The target is a phenylacetic acid degradation protein from Actinomycetes.

Target sequence: MAISDASGSDAARERTYRWQDPATTAAAVPGRSGREFLEAIGDGTLPRPPILDTLGIDVVEVGDGRVVFALTPAEWHYNPIGSVHGGVMATLADTALGCAVHSRLPAGTGYTSLEVKINFTRAVTLASGRLVCEGKVLTLGRRTATSEARILDQQDRLVAHASTTCLVFPV

Starting minibinder sequence: SKAEKYFKYYSEFIEKVIIAYAEYQKIKDEIIKEFGDNAGELQKELLELFFNFVDKELEKFKKKLRQ

Co-folded model of the target and the binder:
Amino acid sequence: MAISDASGSDAARERTYRWQDPATTAAAVPGRSGREFLEAIGDGTLPRPPILDTLGIDVVEVGDGRVVFALTPAEWHYNPIGSVHGGVMATLADTALGCAVHSRLPAGTGYTSLEVKINFTRAVTLASGRLVCEGKVLTLGRRTATSEARILDQQDRLVAHASTTCLVFPV
Amino acid sequence: SKAEKYFKYYSEFIEKVIIAYAEYQKIKDEIIKEFGDNAGELQKELLELFFNFVDKELEKFKKKLRQ
């Protein structure tokens, strides 16, 4: 018995995506400033980190202490109660938070997030349309950095905001 | 390979830092609960211990890369 695809809600959903070996892009981190590294991901010179393909996150803009990513909600982002999973929102925000810090770091300086806090301020559904997440550095010191991120829906409404503290260290 | 060694040792370093930071936060919260507004000097000392730990682990990571 074949399941008809014409009825919509009864049909199984399918998604196919591809990713490249994460070691290739990770090996390119030494020897580049953070901004150069992120720009190379954004323009396709380096393979995308696989998490971007897993969730459908796009690189929109890479600046100096500021980055923009986007994500268009899809059914495969949904939690069991009818909205985009908070973990998806948190991943989008974390990407922007960390990359904003990274964009300020010279070659030979690494970072890692020590904590991330996100507040959800509006439910996100397919109706929200394209989400835009802007990350910005707040402080950059010798041992730590902080940044913040805001996620807006297609009507420019705030759906989440987040902050992080990162450790900064020479590698 | 060289890249495989880098990621292995980097991941080990990051894991130790994350665990240490979580412990630092627990102790910081306990200090604040017990001493309130008088916790400042202890918190500074605790943060210095955390960074000293990070520095020691970073040096271990760099040594492993040189081997």
């Amino acid at each position: 018995m074949a399941i008809s695809d014409a009825s919509g809600s009864d049909a199984a959903r399918e998604r196919t995506y591809r990713w490249q070996d994460p070691a290739t892009t990770a090996a390119a981190v030494p020897g580049r400033s953070g901004r150069e590294f992120l720009e190379a991901i954004g323009d396709g010179t380096l393979p995308r980190p696989p998490i971007l393909d897993t969730l459908g996150i796009d690189v929109v803009e890479v600046g100096d202490g500021r980055v923009v990513f986007a994500l268009t909600p899809a059914e495969w982002h949904y939690n069991p109660i009818g909205s985009v999973h908070g973990g998806v929102m948190a991943t989008l925000a974390d990407t922007a938070l960390g990359c904003a810090v990274h964009s300020r770091l010279p070659a030979g300086t690494g970072y890692t997030s020590l904590e991330v806090k996100i507040n959800f301020t509006r439910a996100v559904t397919l109706a929200s349309g394209r989400l835009v997440c802007e990350g910005k550095v707040l402080t950059l010191g010798r041992r730590t950095a902080t940044s913040e991120a805001r996620i807006l829906d297609q009507q420019d409404r705030l759906v989440a905001h987040a902050s992080t503290t990162c450790l900064v260290f020479p590698v | 390979s060289k890249a495989e060694k880098y990621f292995k040792y980097y991941s080990e370093f990051i894991e130790k830092v994350i665990i240490a930071y979580a412990e630092y936060q627990k102790i910081k919260d306990e200090i604040i609960k017990e001493f309130g507004d008088n916790a400042g000097e202890l918190q500074k000392e605790l943060l210095e211990l955390f960074f000293n730990f990070v520095d020691k682990e970073l040096e271990k990571f760099k040594k492993k890369l040189r081997q």

All structures and changes in binding described here are computed predictions, and none has been checked by measurement.

The first mutant changes binder Phe13 to Ile, Tyr21 to Leu, Phe51 to Glu and Lys62 to Glu. On the target, Phe13 touches Phe169, Tyr21 touches Leu114, Phe51 lies against Arg143, Thr144 and Leu167, and Lys62 meets Val171. Adding these replacements should make binding weaker, so the starting design stays. No reliable bound structure emerges. Placing a charge beside the nonpolar Leu167 may contribute, but the four effects cannot be separated.

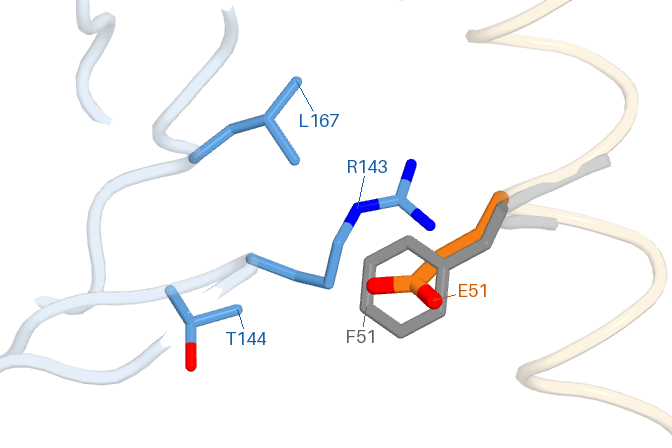
Phe51 to Glu, overlaid on the earlier pose near target Arg143, Thr144 and Leu167, with the old side chain gray, the new one orange and target residues blue. Throughout, dashed lines are the polar contacts of just the one model drawn; the text follows the consensus of the predictions, so the two can differ.

The next replacements are Tyr6 to Phe, Phe7 to Met, Leu58 to Asn and Lys62 to Arg. Tyr6 has no stable contact, while Phe7 touches target Ala23 and Ala26, Leu58 touches Phe169 and Pro170, and Lys62 touches Val171. Once all four are in the sequence, predicted affinity is higher, and they are carried forward. Phe6 now covers Ala26, Ala27 and Pro30 on a target helix, and Met7 meets Pro22 and Ala23. Asn58 hydrogen-bonds to the backbone of target Pro170, Arg62 rests on that proline, and binder Phe61 gains Val171. The nonpolar helix patch may suit a ring without a hydroxyl, although no single replacement can be credited.

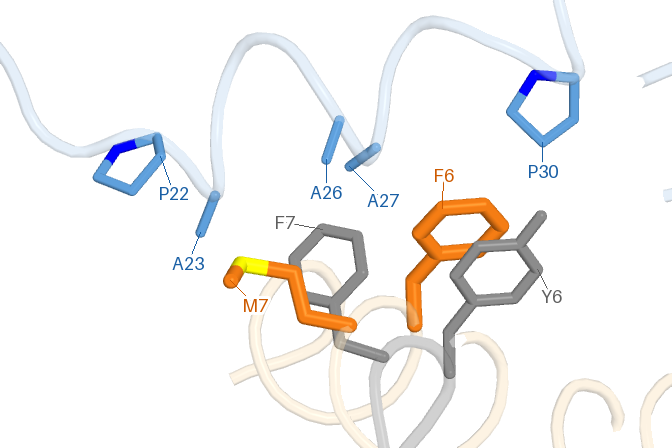
Phe7 to Met and Tyr6 to Phe, with target Pro22, Ala23, Ala26, Ala27 and Pro30.

Binder Tyr21, which contacts target Leu114 and Glu115 and hydrogen-bonds to the latter, is changed to His. Versus the best design so far, this mutant is predicted to bind about equally well and is not kept. His21 retains Leu114, but both positions 21 and 25 lose their hydrogen bonds to Glu115, suggesting that these bonds add little.

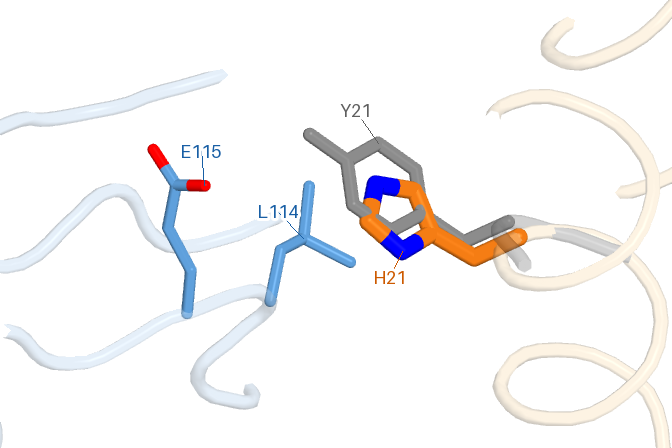
Tyr21 to His, with target Leu114 and Glu115.

Another mutant combines Phe6 to Tyr, Leu42 to Pro, Asn58 to Leu and Arg62 to Lys. Phe6 covers the target helix, Asn58 and Arg62 engage target Pro170, and Leu42 has no regular partner. Adding this set should make binding much weaker, and it is dropped. The binder can no longer be placed with confidence. Three replacements restore starting residues, and proline probably disrupts the binder's second helix.

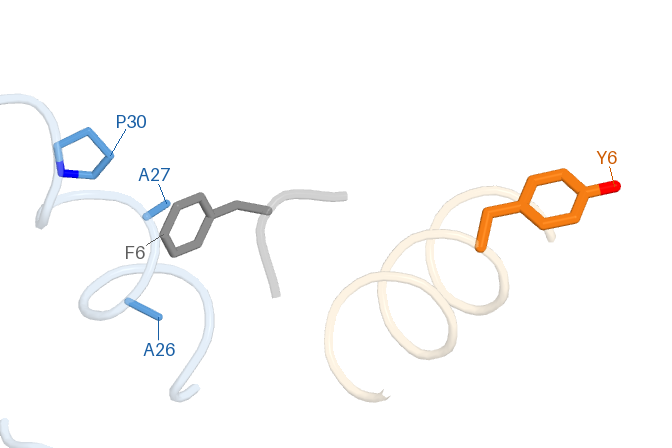
Phe6 to Tyr, overlaid on the earlier pose near target Ala26, Ala27 and Pro30.

In the binder's first helix, Phe6 to Trp, Ile14 to Thr, Val17 to Ile and Gln25 to Met come together. Phe6 sits on the target helix, Ile14 touches target Thr112 and Phe169, Val17 touches Leu167, and Gln25 hydrogen-bonds to Glu115. With these in the sequence, predicted affinity is essentially unchanged, and none is retained. Trp6 bonds to the backbone of target Ala26 and reaches Val29, Pro30 and Val171. Ile17 keeps Leu167, Thr14 loses Phe169, and Met25 makes no lasting contact. Gains and losses may cancel.

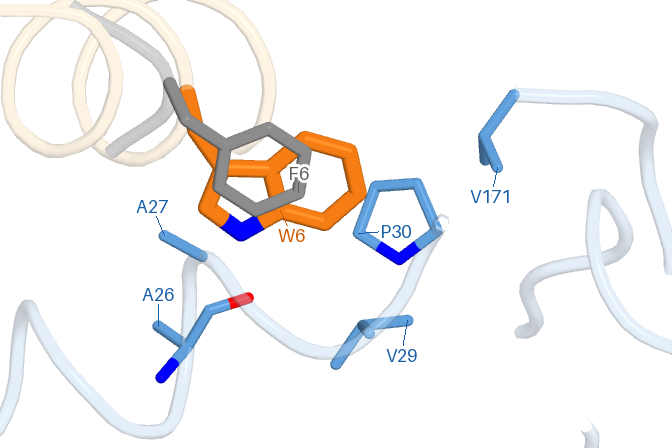
Phe6 to Trp, with target Ala26, Ala27, Val29, Pro30 and Val171.

The following mutant carries Phe6 to Met, Ile14 to Met, Phe50 to Trp and Arg62 to Glu. On the target, the original residues respectively cover the helix patch, touch Thr112 and Phe169, graze Leu167 and rest on Pro170. Versus the best design so far, it is predicted to bind far worse and is discarded. Without a dependable complex, contacts cannot explain the drop. Losing the ring at 6 and reversing the charge at 62 are both candidates.

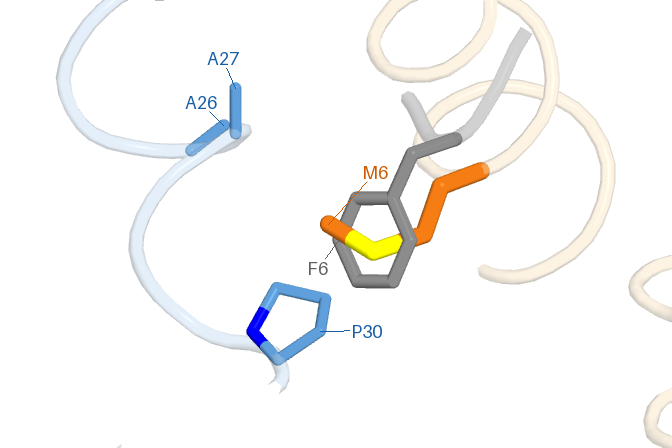
Phe6 to Met, with target Ala26, Ala27 and Pro30.

Binder Phe61, which leans on target Val171, is changed to Lys. Adding this replacement should make little difference to binding, and Phe61 stays. Lys61 hydrogen-bonds to the target backbone at Pro170, and binder Arg62 does so at Val171, perhaps offsetting the lost packing.

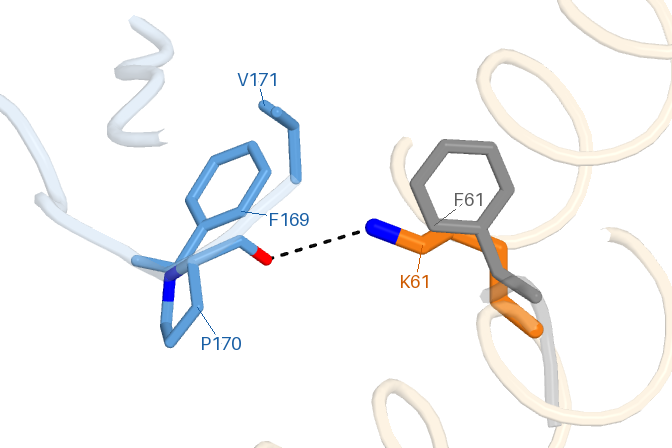
Phe61 to Lys, with target Phe169, Pro170 and Val171.

Asp55 to Trp replaces a second-helix residue that forms a salt bridge with target Arg143. Once it is in the sequence, computed affinity is about the same, and Asp55 stays. Trp55 lies against target Pro170, while binder Glu48 takes over the salt bridge, which may explain the tolerance.

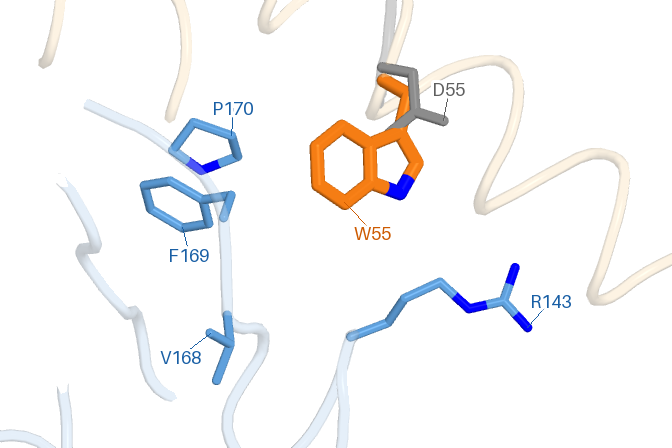
Asp55 to Trp, with target Arg143, Val168, Phe169 and Pro170.

Next come Ala3 to Val, Tyr21 to Gly, Phe51 to Asp and Val54 to Ala. Ala3 touches target Ala23, Tyr21 engages Leu114 and Glu115, and Phe51 and Val54 share Leu167. Versus the best design so far, this mutant is expected to bind far worse and is set aside. It has no well-defined bound position. The likely costs are less nonpolar cover over the target strands and a flexible glycine within a binder helix.

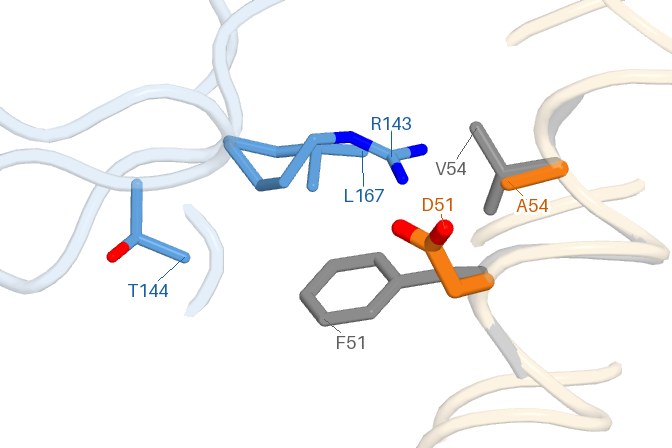
Phe51 to Asp and Val54 to Ala, overlaid on the earlier pose near target Arg143, Thr144 and Leu167.

Phe6 to Leu, Tyr21 to Lys, Phe51 to Leu and Phe61 to Ile replace rings that contact, respectively, the target's helix patch, Leu114, Leu167 and Val171. Adding them should make binding much weaker, and they are not kept. The modelled arrangement is uncertain. Three of the new residues are still hydrophobic, so the size and flatness of rings may matter too.

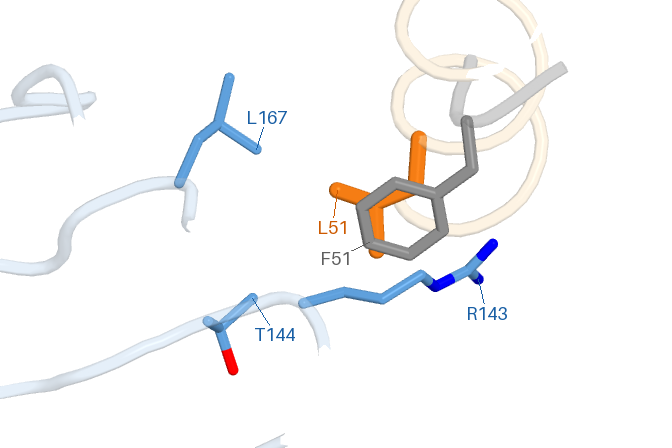
Phe51 to Leu, with target Arg143, Thr144 and Leu167.

Binder Tyr10, which touches target Phe169 and hydrogen-bonds to the Tyr111 backbone, is changed to Met. Once Met10 is in the sequence, predicted affinity is higher, and it is carried forward. It keeps Phe169 without the hydrogen bond, and binder Asn58 gains packing against Pro170. A flexible nonpolar chain may fit Phe169 well enough to outweigh the lost bond.

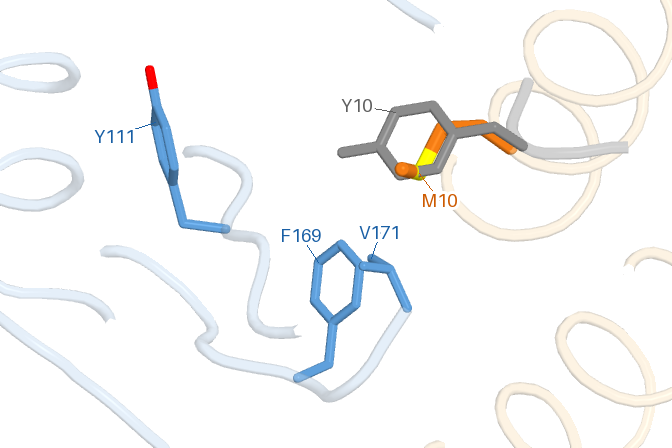
Tyr10 to Met, with target Tyr111, Phe169 and Val171.

Asn58 to Ala alters a binder residue that both touches target Pro170 and bonds to its backbone. Versus the best design so far, this mutant is predicted to bind far worse, so Asn58 remains. No trustworthy complex results. Alanine probably supplies neither asparagine's hydrogen bond nor the packing of the original leucine.

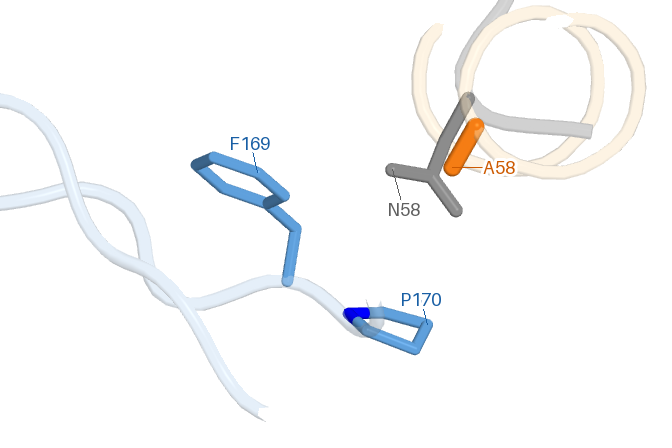
Asn58 to Ala, with target Phe169 and Pro170.

Near the binder's N terminus, Glu4 only brushes target Ala23. Adding Glu4 to Arg should make binding tighter, and the replacement is kept. Arg4 lies against Ala23 and forms a salt bridge with target Asp21. Exchanging a like charge for an opposite one probably explains the gain.

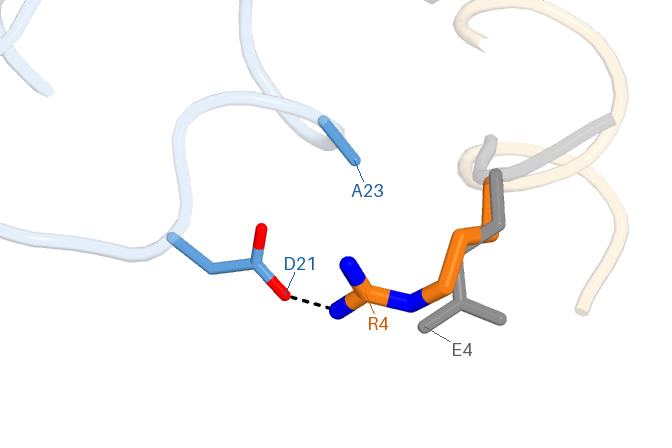
Glu4 to Arg, with target Asp21 and Ala23.

A further mutant combines Glu15 to Ser, Ile18 to Leu and Gln25 to Lys in the first helix with Asn38 to Gly in the loop. Only Gln25 has a consistent contact, its hydrogen bond to target Glu115. With these in the sequence, predicted affinity is higher, and all four are carried forward. Leu18 reaches target Leu114 and Lys25 forms a salt bridge with Glu115, while Ser15 and Gly38 have no stable partners. Either new contact could contribute, but neither is tested alone.

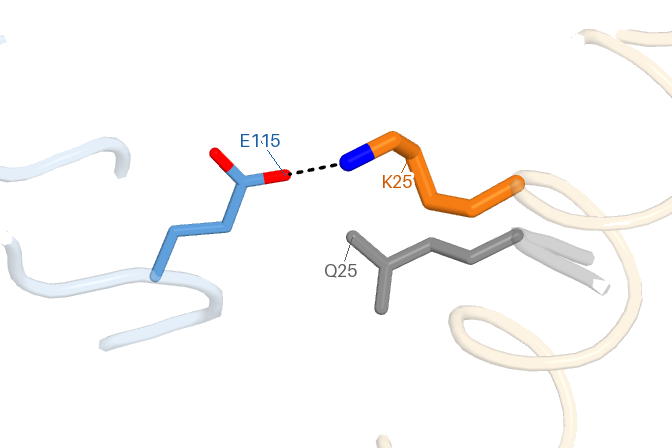
Gln25 to Lys, with target Glu115.

Asp37 to Asn changes a binder loop residue with no persistent target contact. Versus the best design so far, it is predicted to bind about equally well and is not adopted. Asn37 also lacks a partner, so this charge seems unimportant.

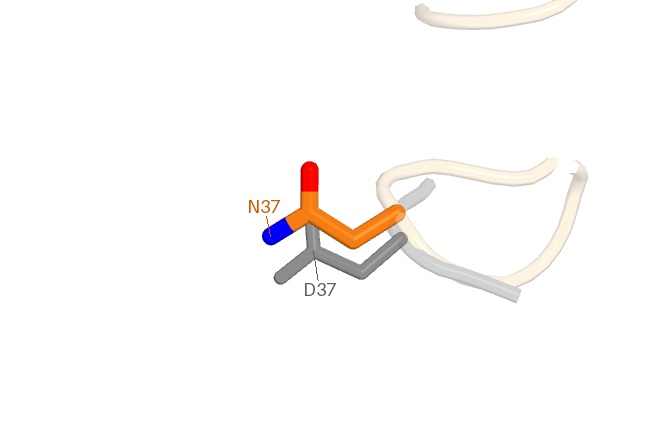
Asp37 to Asn, with no target residue close enough to draw.

Lys33 to Ala shortens a first-helix side chain that has no regular contact with the target. Adding it should leave binding much the same, and Lys33 stays. Ala33 gains no contact, consistent with a position outside the interface.

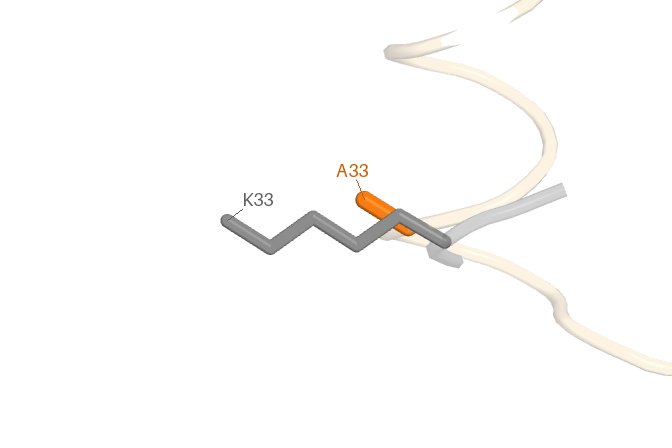
Lys33 to Ala, with no target residue within drawing range.

The best design overall carries Arg4, Phe6, Met7, Met10, Ser15, Leu18, Lys25, Gly38, Asn58 and Arg62. It is predicted to bind far better than the starting design, and its interface is modelled with confidence.

Final sequence: SKARKFMKYMSEFISKVLIAYAEYKKIKDEIIKEFGDGAGELQKELLELFFNFVDKENEKFRKKLRQ

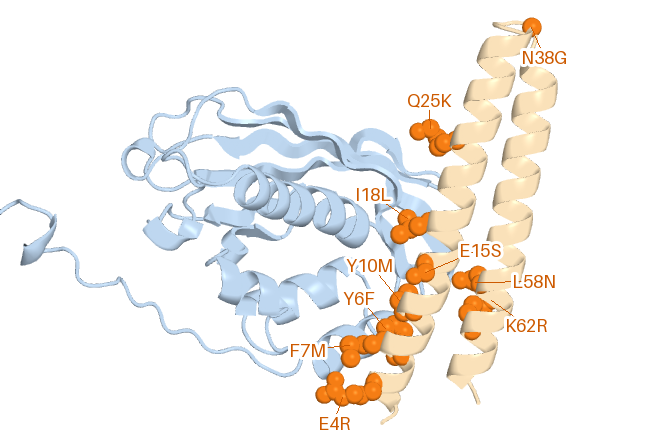
The final complex, with the target pale blue, the binder pale orange and side chains that differ from the start as orange spheres.

The predictions favor a binder with a broad nonpolar face. Its Ala3, Phe6 and Met7 cover the target helix from Ala23 to Pro30. On the target strands, binder Met10 and Phe13 meet Phe169, Ile14 meets Thr112, Leu18 and Tyr21 meet Leu114, and Val17, Phe51 and Val54 surround Leu167. Single replacements support methionine over tyrosine at 10, a positive residue at 4 facing target Asp21, and asparagine at 58 bonding to the backbone of target Pro170. A positive residue at 25 facing target Glu115 is favored only as part of a group. Binder positions 33, 37, 55 and 61 tolerate the single replacements tried, and 21 accepts histidine.

The clearest thing to avoid is alanine at binder position 58. With less certainty, because these replacements come only in combinations, the predictions also disfavor losing the rings at 6, 21 or 51, placing an acid at 51 or 62, and putting proline or glycine inside the binder's helices.